# Fitting a minibinder to a DUF1488 protein from Duganella

A surface that mixes oily and charged groups poses a chemical problem. Covering its nonpolar side chains releases water, but covering its polar neighbors is costly unless they receive new partners. Our target, a DUF1488 family protein from Duganella, presents such a site, with phenylalanines and aliphatic residues lying among aspartates and arginines.

Target sequence: MEQEHGVRNVNKSAFGDFIDFDLRVVDSWRQCRISGTALVMLGSPAKVSGLKAFELYEARIGQIAASLSTTRAGGGRLAIISSDI

The starting minibinder, 92 residues long: MVKFYFSLSPKELAELLAKNEEAAKQLREYFKQKAKENPDDEEIGELAKLAKMYLGDIITLLESGEKGIEGRLRKIAKIAVSIAMKVIKKLQ

This is the structural model for those sequences.
């Protein structure tokens, strides 16, 4: 199933605190991350978390990241945390 | 090591956690260890799990390099401290 949100380079952090990924924005890639707590919140209906939650809810994560990217044009990696869900 | 953090007022600890990644990591490991030491205490287990989650959000934000995150960090740090104090009270 092809992604509408253009998510790539999905990697868990060394200590599992977050998952890094890239988001397709128009004609470039934006560096993003999503916290483990946000993944627990997203995955709670299906009782999954971590990478499993990311995989199951990738489309939703992409939508959230895209929305946030329009208002958070700061440097660094766009961080999605529990309060963003 | 963690005794220093608990000698601070809740406000002081929240201010420290909102800007100090190492403090957040040390407290996360402390609560991880306390849950392991108290496997039969369901309340400590749940509180430690929640504390680890909010400390993880602090670490996520601090390591991101994003600017303008101070307000979000302060809000999350207050929550993390509130939970941490409940764990400490239970460990008494």
């Amino acid at each position: 199933m092809e992604q509408e949100h253009g998510v790539r380079n999905v990697n868990k952090s060394a200590f599992g605190d977050f998952i890094d990924f890239d988001l397709r924005v128009v004609d470039s890639w934006r560096q993003c991350r999503i916290s483990g707590t946000a993944l627990v919140m997203l995955g709670s209906p299906a009782k999954v978390s971590g990478l499993k939650a990311f995989e199951l809810y990738e489309a939703r994560i992409g939508q959230i990241a895209a929305s946030l990217s329009t208002t958070r044009a700061g440097g660094g990696r766009l961080a999605i945390i529990s309060s963003d869900i | 090591m963690v005794k220093f953090y608990f000698s601070l007022s809740p406000k002081e600890l929240a201010e420290l956690l909102a800007k100090n990644e190492e403090a957040a990591k040390q407290l996360r490991e402390y609560f991880k260890q306390k849950a392991k030491e108290n496997p039969d205490d369901e309340e400590i287990g749940e509180l430690a799990k929640l504390a680890k989650m909010y400390l993880g959000d602090i670490i996520t934000l601090l390591e991101s390099g994003e600017k303008g995150i101070e307000g979000r960090l302060r809000k999350i740090a207050k929550i993390a401290v509130s939970i941490a104090m409940k764990v400490i009270k239970k460990l008494q």

The binder's helix 4 lies against target F18, S35, T37 and I81, while helix 3 reaches target D17. Helix 5 and the loop before it meet the region around target R72 and A79. All structures and outcomes here come from computational prediction of the interface, and none is measured. Each mutant is made from, and compared with, the best design so far, called the baseline. Mutations always refer to binder residues.

## 1. K49→Y

Owing to K49→Y, the complex is predicted to strengthen. The lysine, on helix 4, has no lasting partner, and the tyrosine only grazes target V40. Elsewhere, binder I59 gains contact with target D17, and binder E66 forms a salt bridge with target R72. These indirect changes may matter more than the ring's own contact. The mutant becomes the baseline.

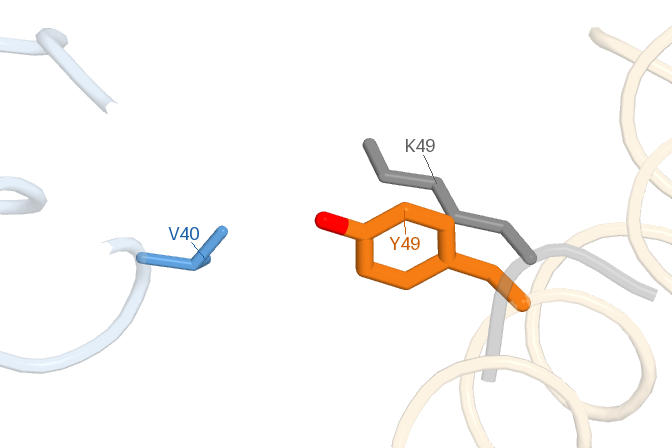
K49→Y beside target V40, with the old side chain in gray, the new one in orange and target residues in blue. Only one of the repeated predictions is pictured each time, with dashes for its possible hydrogen bonds; some don't hold up in repeat predictions, and the text doesn't count them.

## 2. R28→K

Relative to the baseline, R28→K seems to disfavor the modelled complex. Both side chains reach from helix 3 to form a salt bridge with target D17, so that contact does not explain the loss. Arginine's broad, flat guanidinium group may suit this loop better than lysine's compact amine. R28 stays.

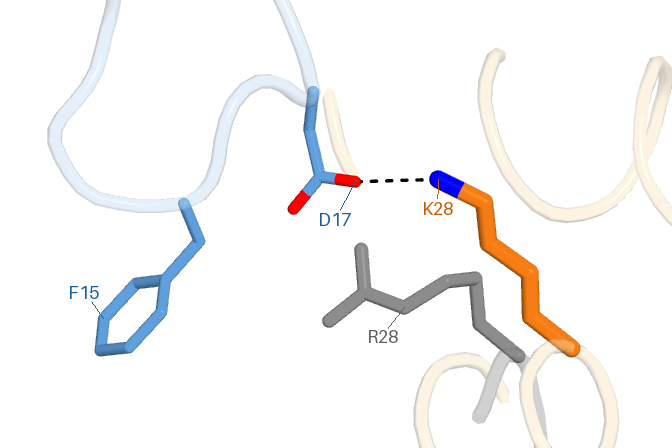
R28→K with target F15 and D17.

## 3. Y49→L, T60→Q and S64→D

The predicted effect of Y49→L, T60→Q and S64→D on binding is strongly negative, and the mutant cannot be placed reliably on the target. In the baseline, binder T60 nestles among target F18, R33, S35 and I81 and hydrogen bonds to the D17 backbone, while binder S64 pairs backbone to backbone with target R77. Disturbing these close fits could be costly, but no single mutation can be blamed. The set is discarded.

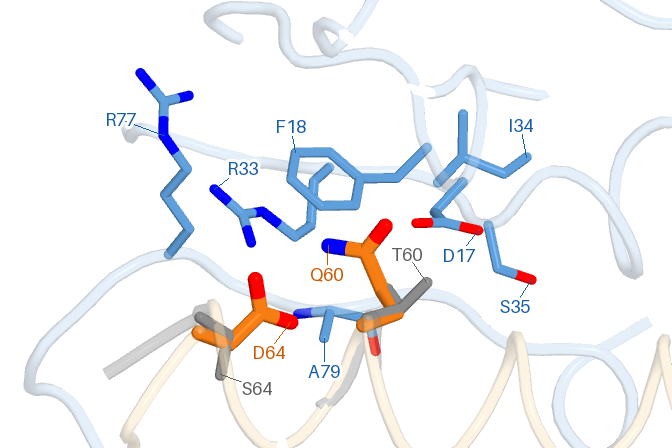
T60→Q and S64→D laid onto the baseline pose, near target F18, R33, S35 and R77.

## 4. R28→I

Our model suggests that R28→I severely hinders recognition of the target. No dependable arrangement of the complex emerges. Isoleucine cannot replace the arginine's salt bridge to target D17, and its short, branched side chain probably offers the loop little in compensation. The baseline stands.

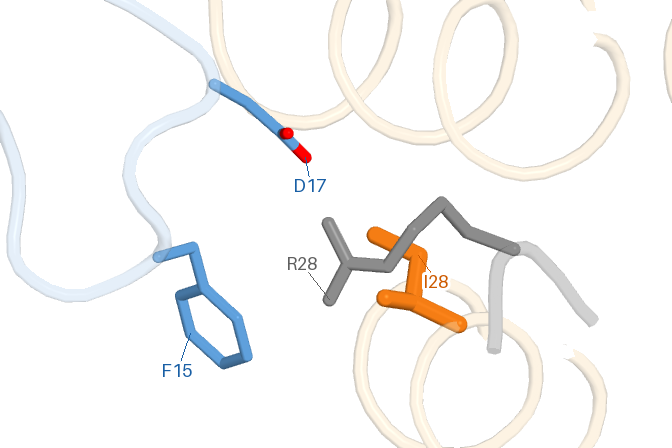
R28→I with target F15 and D17.

## 5. R72→L

With R72→L, the complex is expected to weaken sharply, and its geometry becomes uncertain. The binder's R72, on helix 5, lies near the target's own R72, an apparently repulsive pairing. However, it also forms a salt bridge with target D84 and a hydrogen bond to the A79 backbone. Leucine can make neither, which seems to outweigh any relief from repulsion. The arginine is retained.

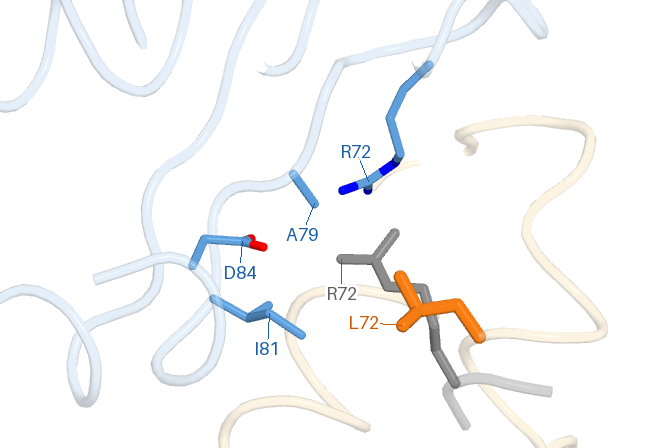
Binder R72→L with target R72, A79, I81 and D84.

## 6. R28→N, E63→L and E66→K

Compared with the baseline, R28→N, E63→L and E66→K together seem to strongly disfavor the modelled complex, leaving no trustworthy binding mode. Asparagine gives up the charge pairing with target D17, leucine replaces a glutamate lying against target F18, and lysine brings positive charge to the position that paired with target R72. Any of these could contribute, and none is kept.

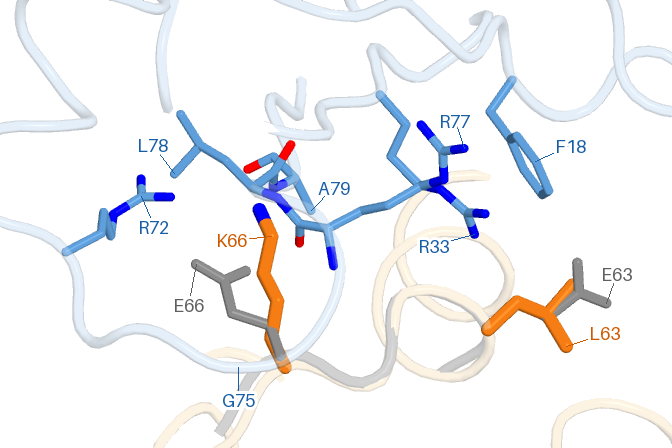
E66→K and E63→L laid onto the baseline pose, near target F18, R33, R72 and A79.

## 7. R28→F

The computed effect of R28→F on binding is negative. The ring rests against target F15, G16 and D17 but has no polar group for the aspartate, which now pairs with binder K52. Binder T60 gains a backbone hydrogen bond to target R33, yet loses its bond to the D17 backbone and its contact with I81. Binder I59 also leaves D17. Ring packing apparently fails to repay these losses, so R28 remains.

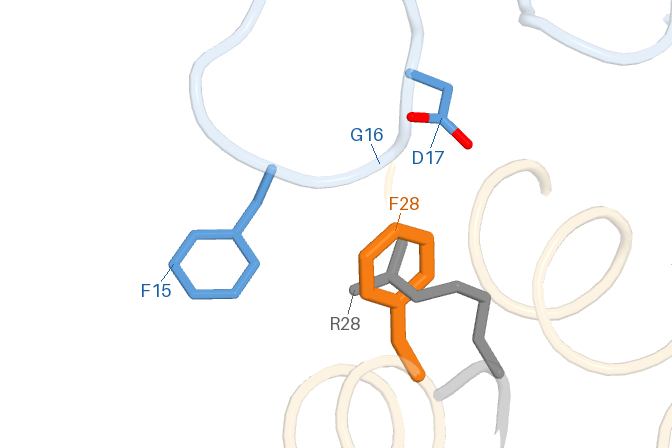
R28→F with target F15, G16 and D17.

## 8. R28→W

Our model suggests that R28→W enhances recognition of the target. Like phenylalanine, tryptophan covers target F15, G16 and D17, and binder K52 takes over the salt bridge. The indole, however, also hydrogen bonds to D17. This union of a broad surface with a donor plausibly distinguishes it from the other residues tried here.

Binder K25 and M53 gain contacts with target F15 and G36, respectively, while binder D57 loses target I81 and S82, and I59 loses target D17. The mutant becomes the baseline.

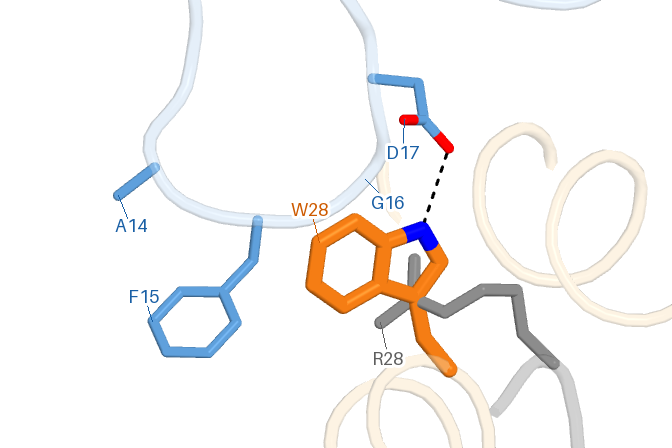
R28→W with target A14, F15, G16 and D17.

## 9. M53→L, T60→A and E63→T

Owing to M53→L, T60→A and E63→T, the predicted complex strengthens greatly. All three lie on helix 4. L53 keeps methionine's contacts with target D17 and G36 but releases T37, which binder Y54 now touches. A60 makes fewer contacts than threonine, retaining target F18 and the backbone hydrogen bond to R33. T63 hydrogen bonds to target R33, which the glutamate only brushed, and binder R72 settles against target I81.

Shorter side chains may let the helix seat better, although the credit cannot be divided. All three mutations enter the baseline.

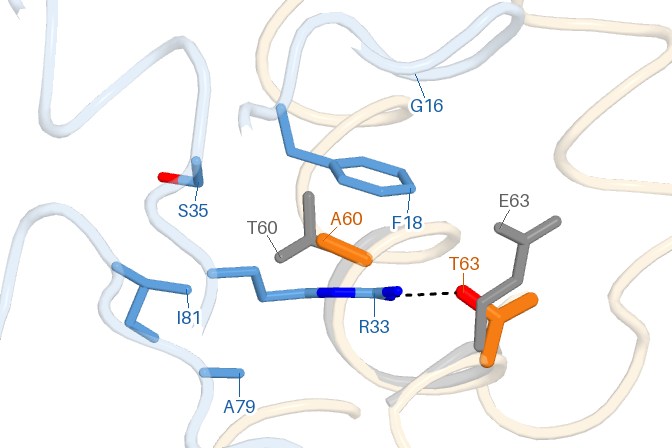
T60→A and E63→T with target F18, R33, S35 and I81.

## 10. Y49→I

Relative to the baseline, Y49→I seems to leave the modelled complex essentially unaffected. Tyrosine only skims target V40 and S49, and isoleucine makes no persistent contact. The ring therefore appears dispensable at this edge of the interface. With nothing gained, Y49 stays.

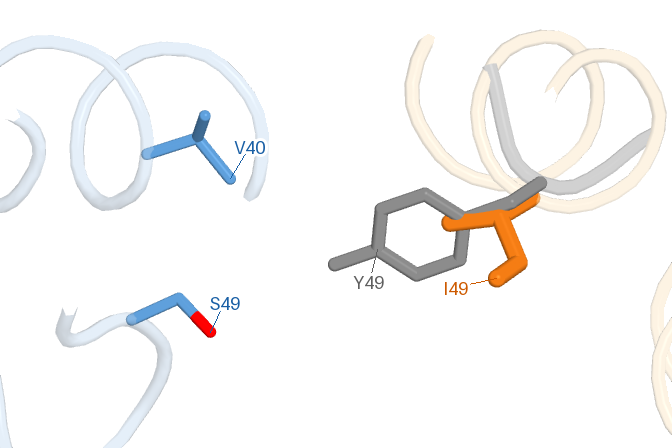
Y49→I with target V40 and S49.

## 11. I76→E

The expected effect of I76→E on binding is neutral. On helix 5, glutamate makes fuller contact with target I81 than isoleucine does, presumably through its methylene groups. Binder D57 also reaches target I81, and binder R72 bonds to the target A79 backbone, but binder E66 loses its salt bridge with target R72. The changes may cancel, and I76 is kept.

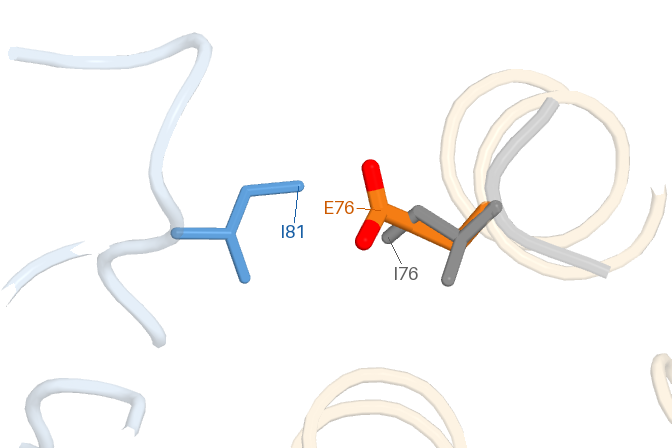
I76→E beside target I81.

## 12. L61→Y

Our model suggests that L61→Y greatly hinders recognition of the target. Leucine, on helix 4, lies against target I81, and tyrosine extends that contact to A79. Binder R72 meanwhile leaves target I81 and pairs with target D84. The bulky ring may crowd a junction that leucine already fills, so added contact need not mean a better fit. L61 remains.

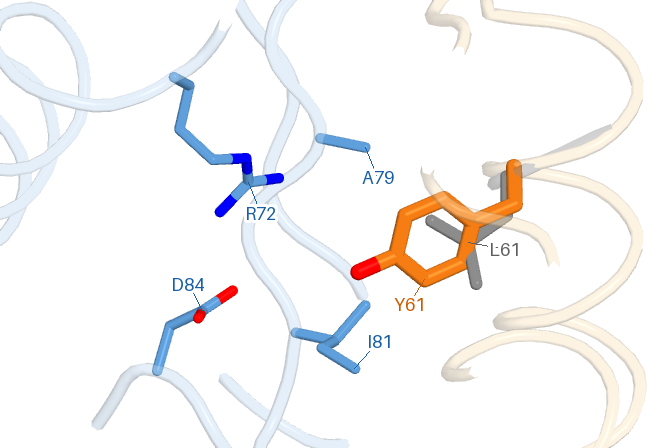
L61→Y with target R72, A79, I81 and D84.

## 13. A60→M, T63→E and E66→Q

With A60→M, T63→E and E66→Q, the complex is predicted to weaken markedly. Methionine reaches beyond target F18 to R33, I34 and S35. E63, however, loses threonine's hydrogen bond to target R33. Q66 loses both the salt bridge with target R72 and the bond to the A79 backbone, and only skirts R77 through A79. The polar losses are plausible causes, though this mutant cannot separate them from the added bulk. The baseline is unchanged.

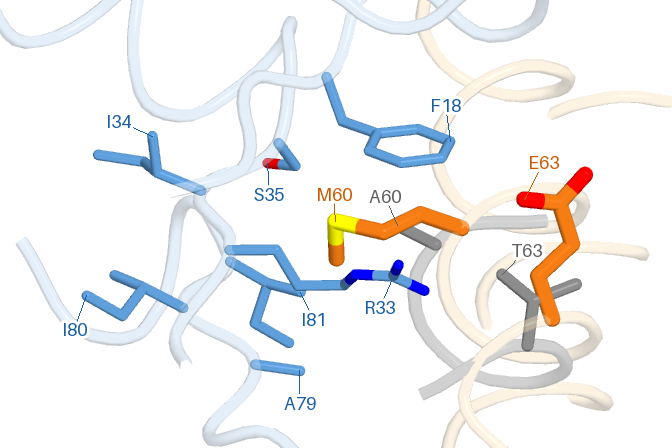
A60→M and T63→E with target F18, R33, I34 and S35.

## 14. S64→V

Against the baseline, S64→V seems to disfavor the modelled complex. Valine preserves the backbone hydrogen bond with target R77 and adds contacts with R33 and A79, while binder L53 reaches target V40. These gains do not explain the decline. Possibly a small, polar serine is easier to accommodate at the end of helix 4, where the backbones meet. S64 stays.

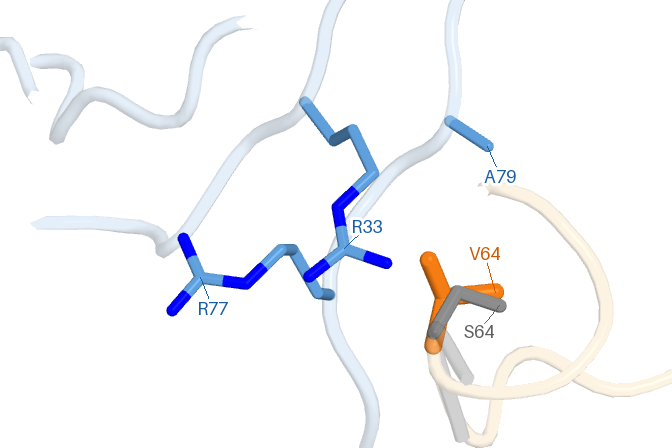
S64→V with target R33, R77 and A79.

## 15. Y49→W

The predicted effect of Y49→W on binding is neutral. Tryptophan makes more substantial contact with target V40 than tyrosine does, to no evident benefit. Since isoleucine, tyrosine and tryptophan fare alike, the earlier gain here may owe more to removing lysine than to adding a ring. Y49 is retained.

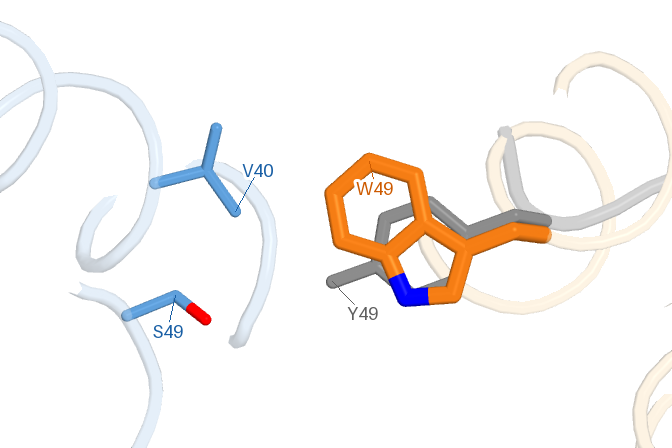
Y49→W with target V40 and S49.

## 16. E66→I

Our model suggests that E66→I hinders recognition of the target. Isoleucine in this binder loop still touches target R77 and A79, but it loses L78, the salt bridge with target R72 and the hydrogen bond to the A79 backbone. Binder L61 and R72 also lose contact with target I81, although binder L53 gains V40. The carboxylate seems to help hold this whole region together, and E66 stays.

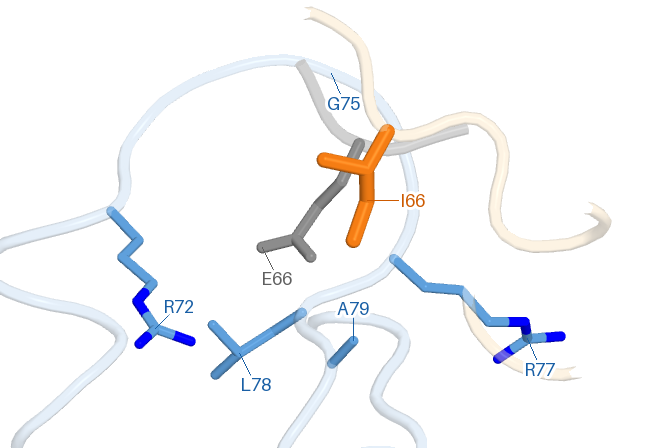
E66→I with target R72, R77, L78 and A79.

## 17. A60→M

With A60→M alone, the complex is expected to hold much as before. Methionine keeps alanine's contact with target F18 and its backbone bond to R33, and spreads over R33, I34, S35 and A79. Binder T63 adds a backbone bond to target R33. There is evidently room for a flexible side chain, so the loss in mutant 13 probably involves T63→E, E66→Q or both. A60 is kept.

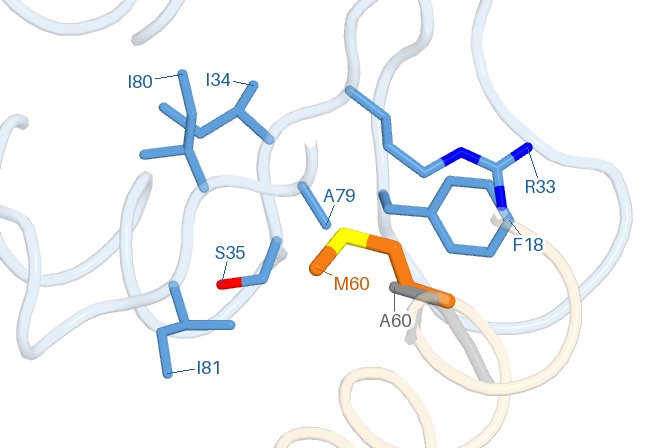
A60→M with target F18, R33, I34, S35 and A79.

## 18. W28→S

Relative to the baseline, W28→S seems to disfavor the modelled complex. Tryptophan's coverage of target F15, G16 and D17 disappears along with its hydrogen bond. Serine can donate such a bond, but is apparently too short to reach the loop and finds no stable partner. W28 remains.

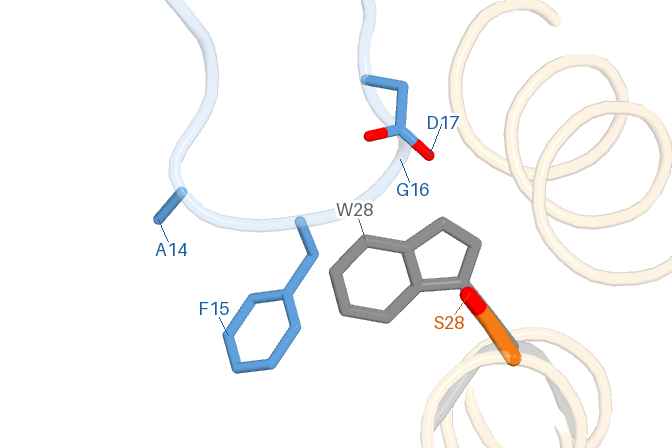
W28→S with target F15, G16 and D17.

## 19. S64→Q

The computed effect of S64→Q on binding is negative. The backbone hydrogen bond with target R77 survives, but serine's snug contact with that residue is lost. Polar glutamine and nonpolar valine both fall short, which suggests that size matters here more than polarity. The baseline stands.

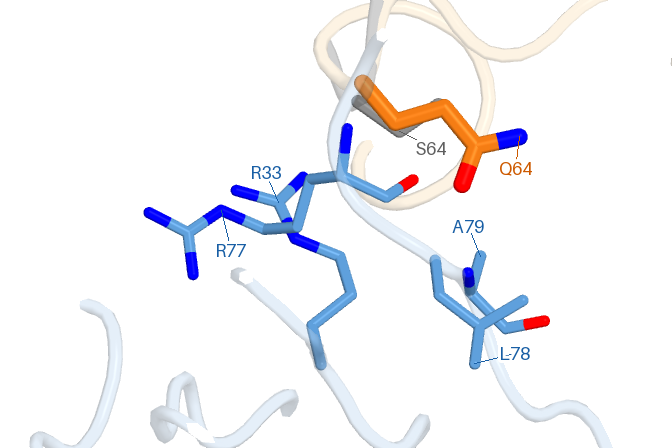
S64→Q with target R33, R77, L78 and A79.

## What the target asks of a binder

The best design is mutant 9, which carries K49→Y, R28→W, M53→L, T60→A and E63→T. It is predicted to bind far better than the starting design, and its interface is modelled with confidence.

Final sequence: MVKFYFSLSPKELAELLAKNEEAAKQLWEYFKQKAKENPDDEEIGELAYLAKLYLGDIIALLTSGEKGIEGRLRKIAKIAVSIAMKVIKKLQ

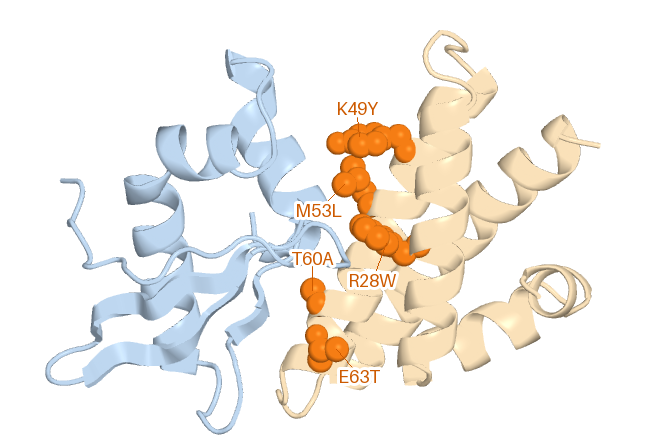
The whole final complex, with the target in pale blue, the binder in pale orange and side chains that differ from the start as orange spheres.

At the target's F15–D17 loop, the predictions favor a broad side chain that also donates a hydrogen bond. Tryptophan serves best at binder position 28, with K52 supplying the countercharge to target D17. Short residues, or a ring without a donor, fare worse.

Along helix 4, they favor L53, A60 and T63 as a set, with T63 bonding to target R33. Binder D57 hydrogen bonds to target S35 and T37, although its role is untested by mutation. Position 61 prefers leucine to a bulky tyrosine against target I81, and position 64 prefers a small serine where its backbone meets target R77.

Beyond that helix, the predictions favor keeping binder E66, which engages target R72 and the A79 backbone, and binder R72, despite the like charge nearby. Aliphatic replacements are best avoided at both. Positions 49 and 76 are more tolerant, as is 60 toward methionine, but extra contact there brings no predicted gain. On this surface, the favored designs add packing while keeping the target's polar groups partnered.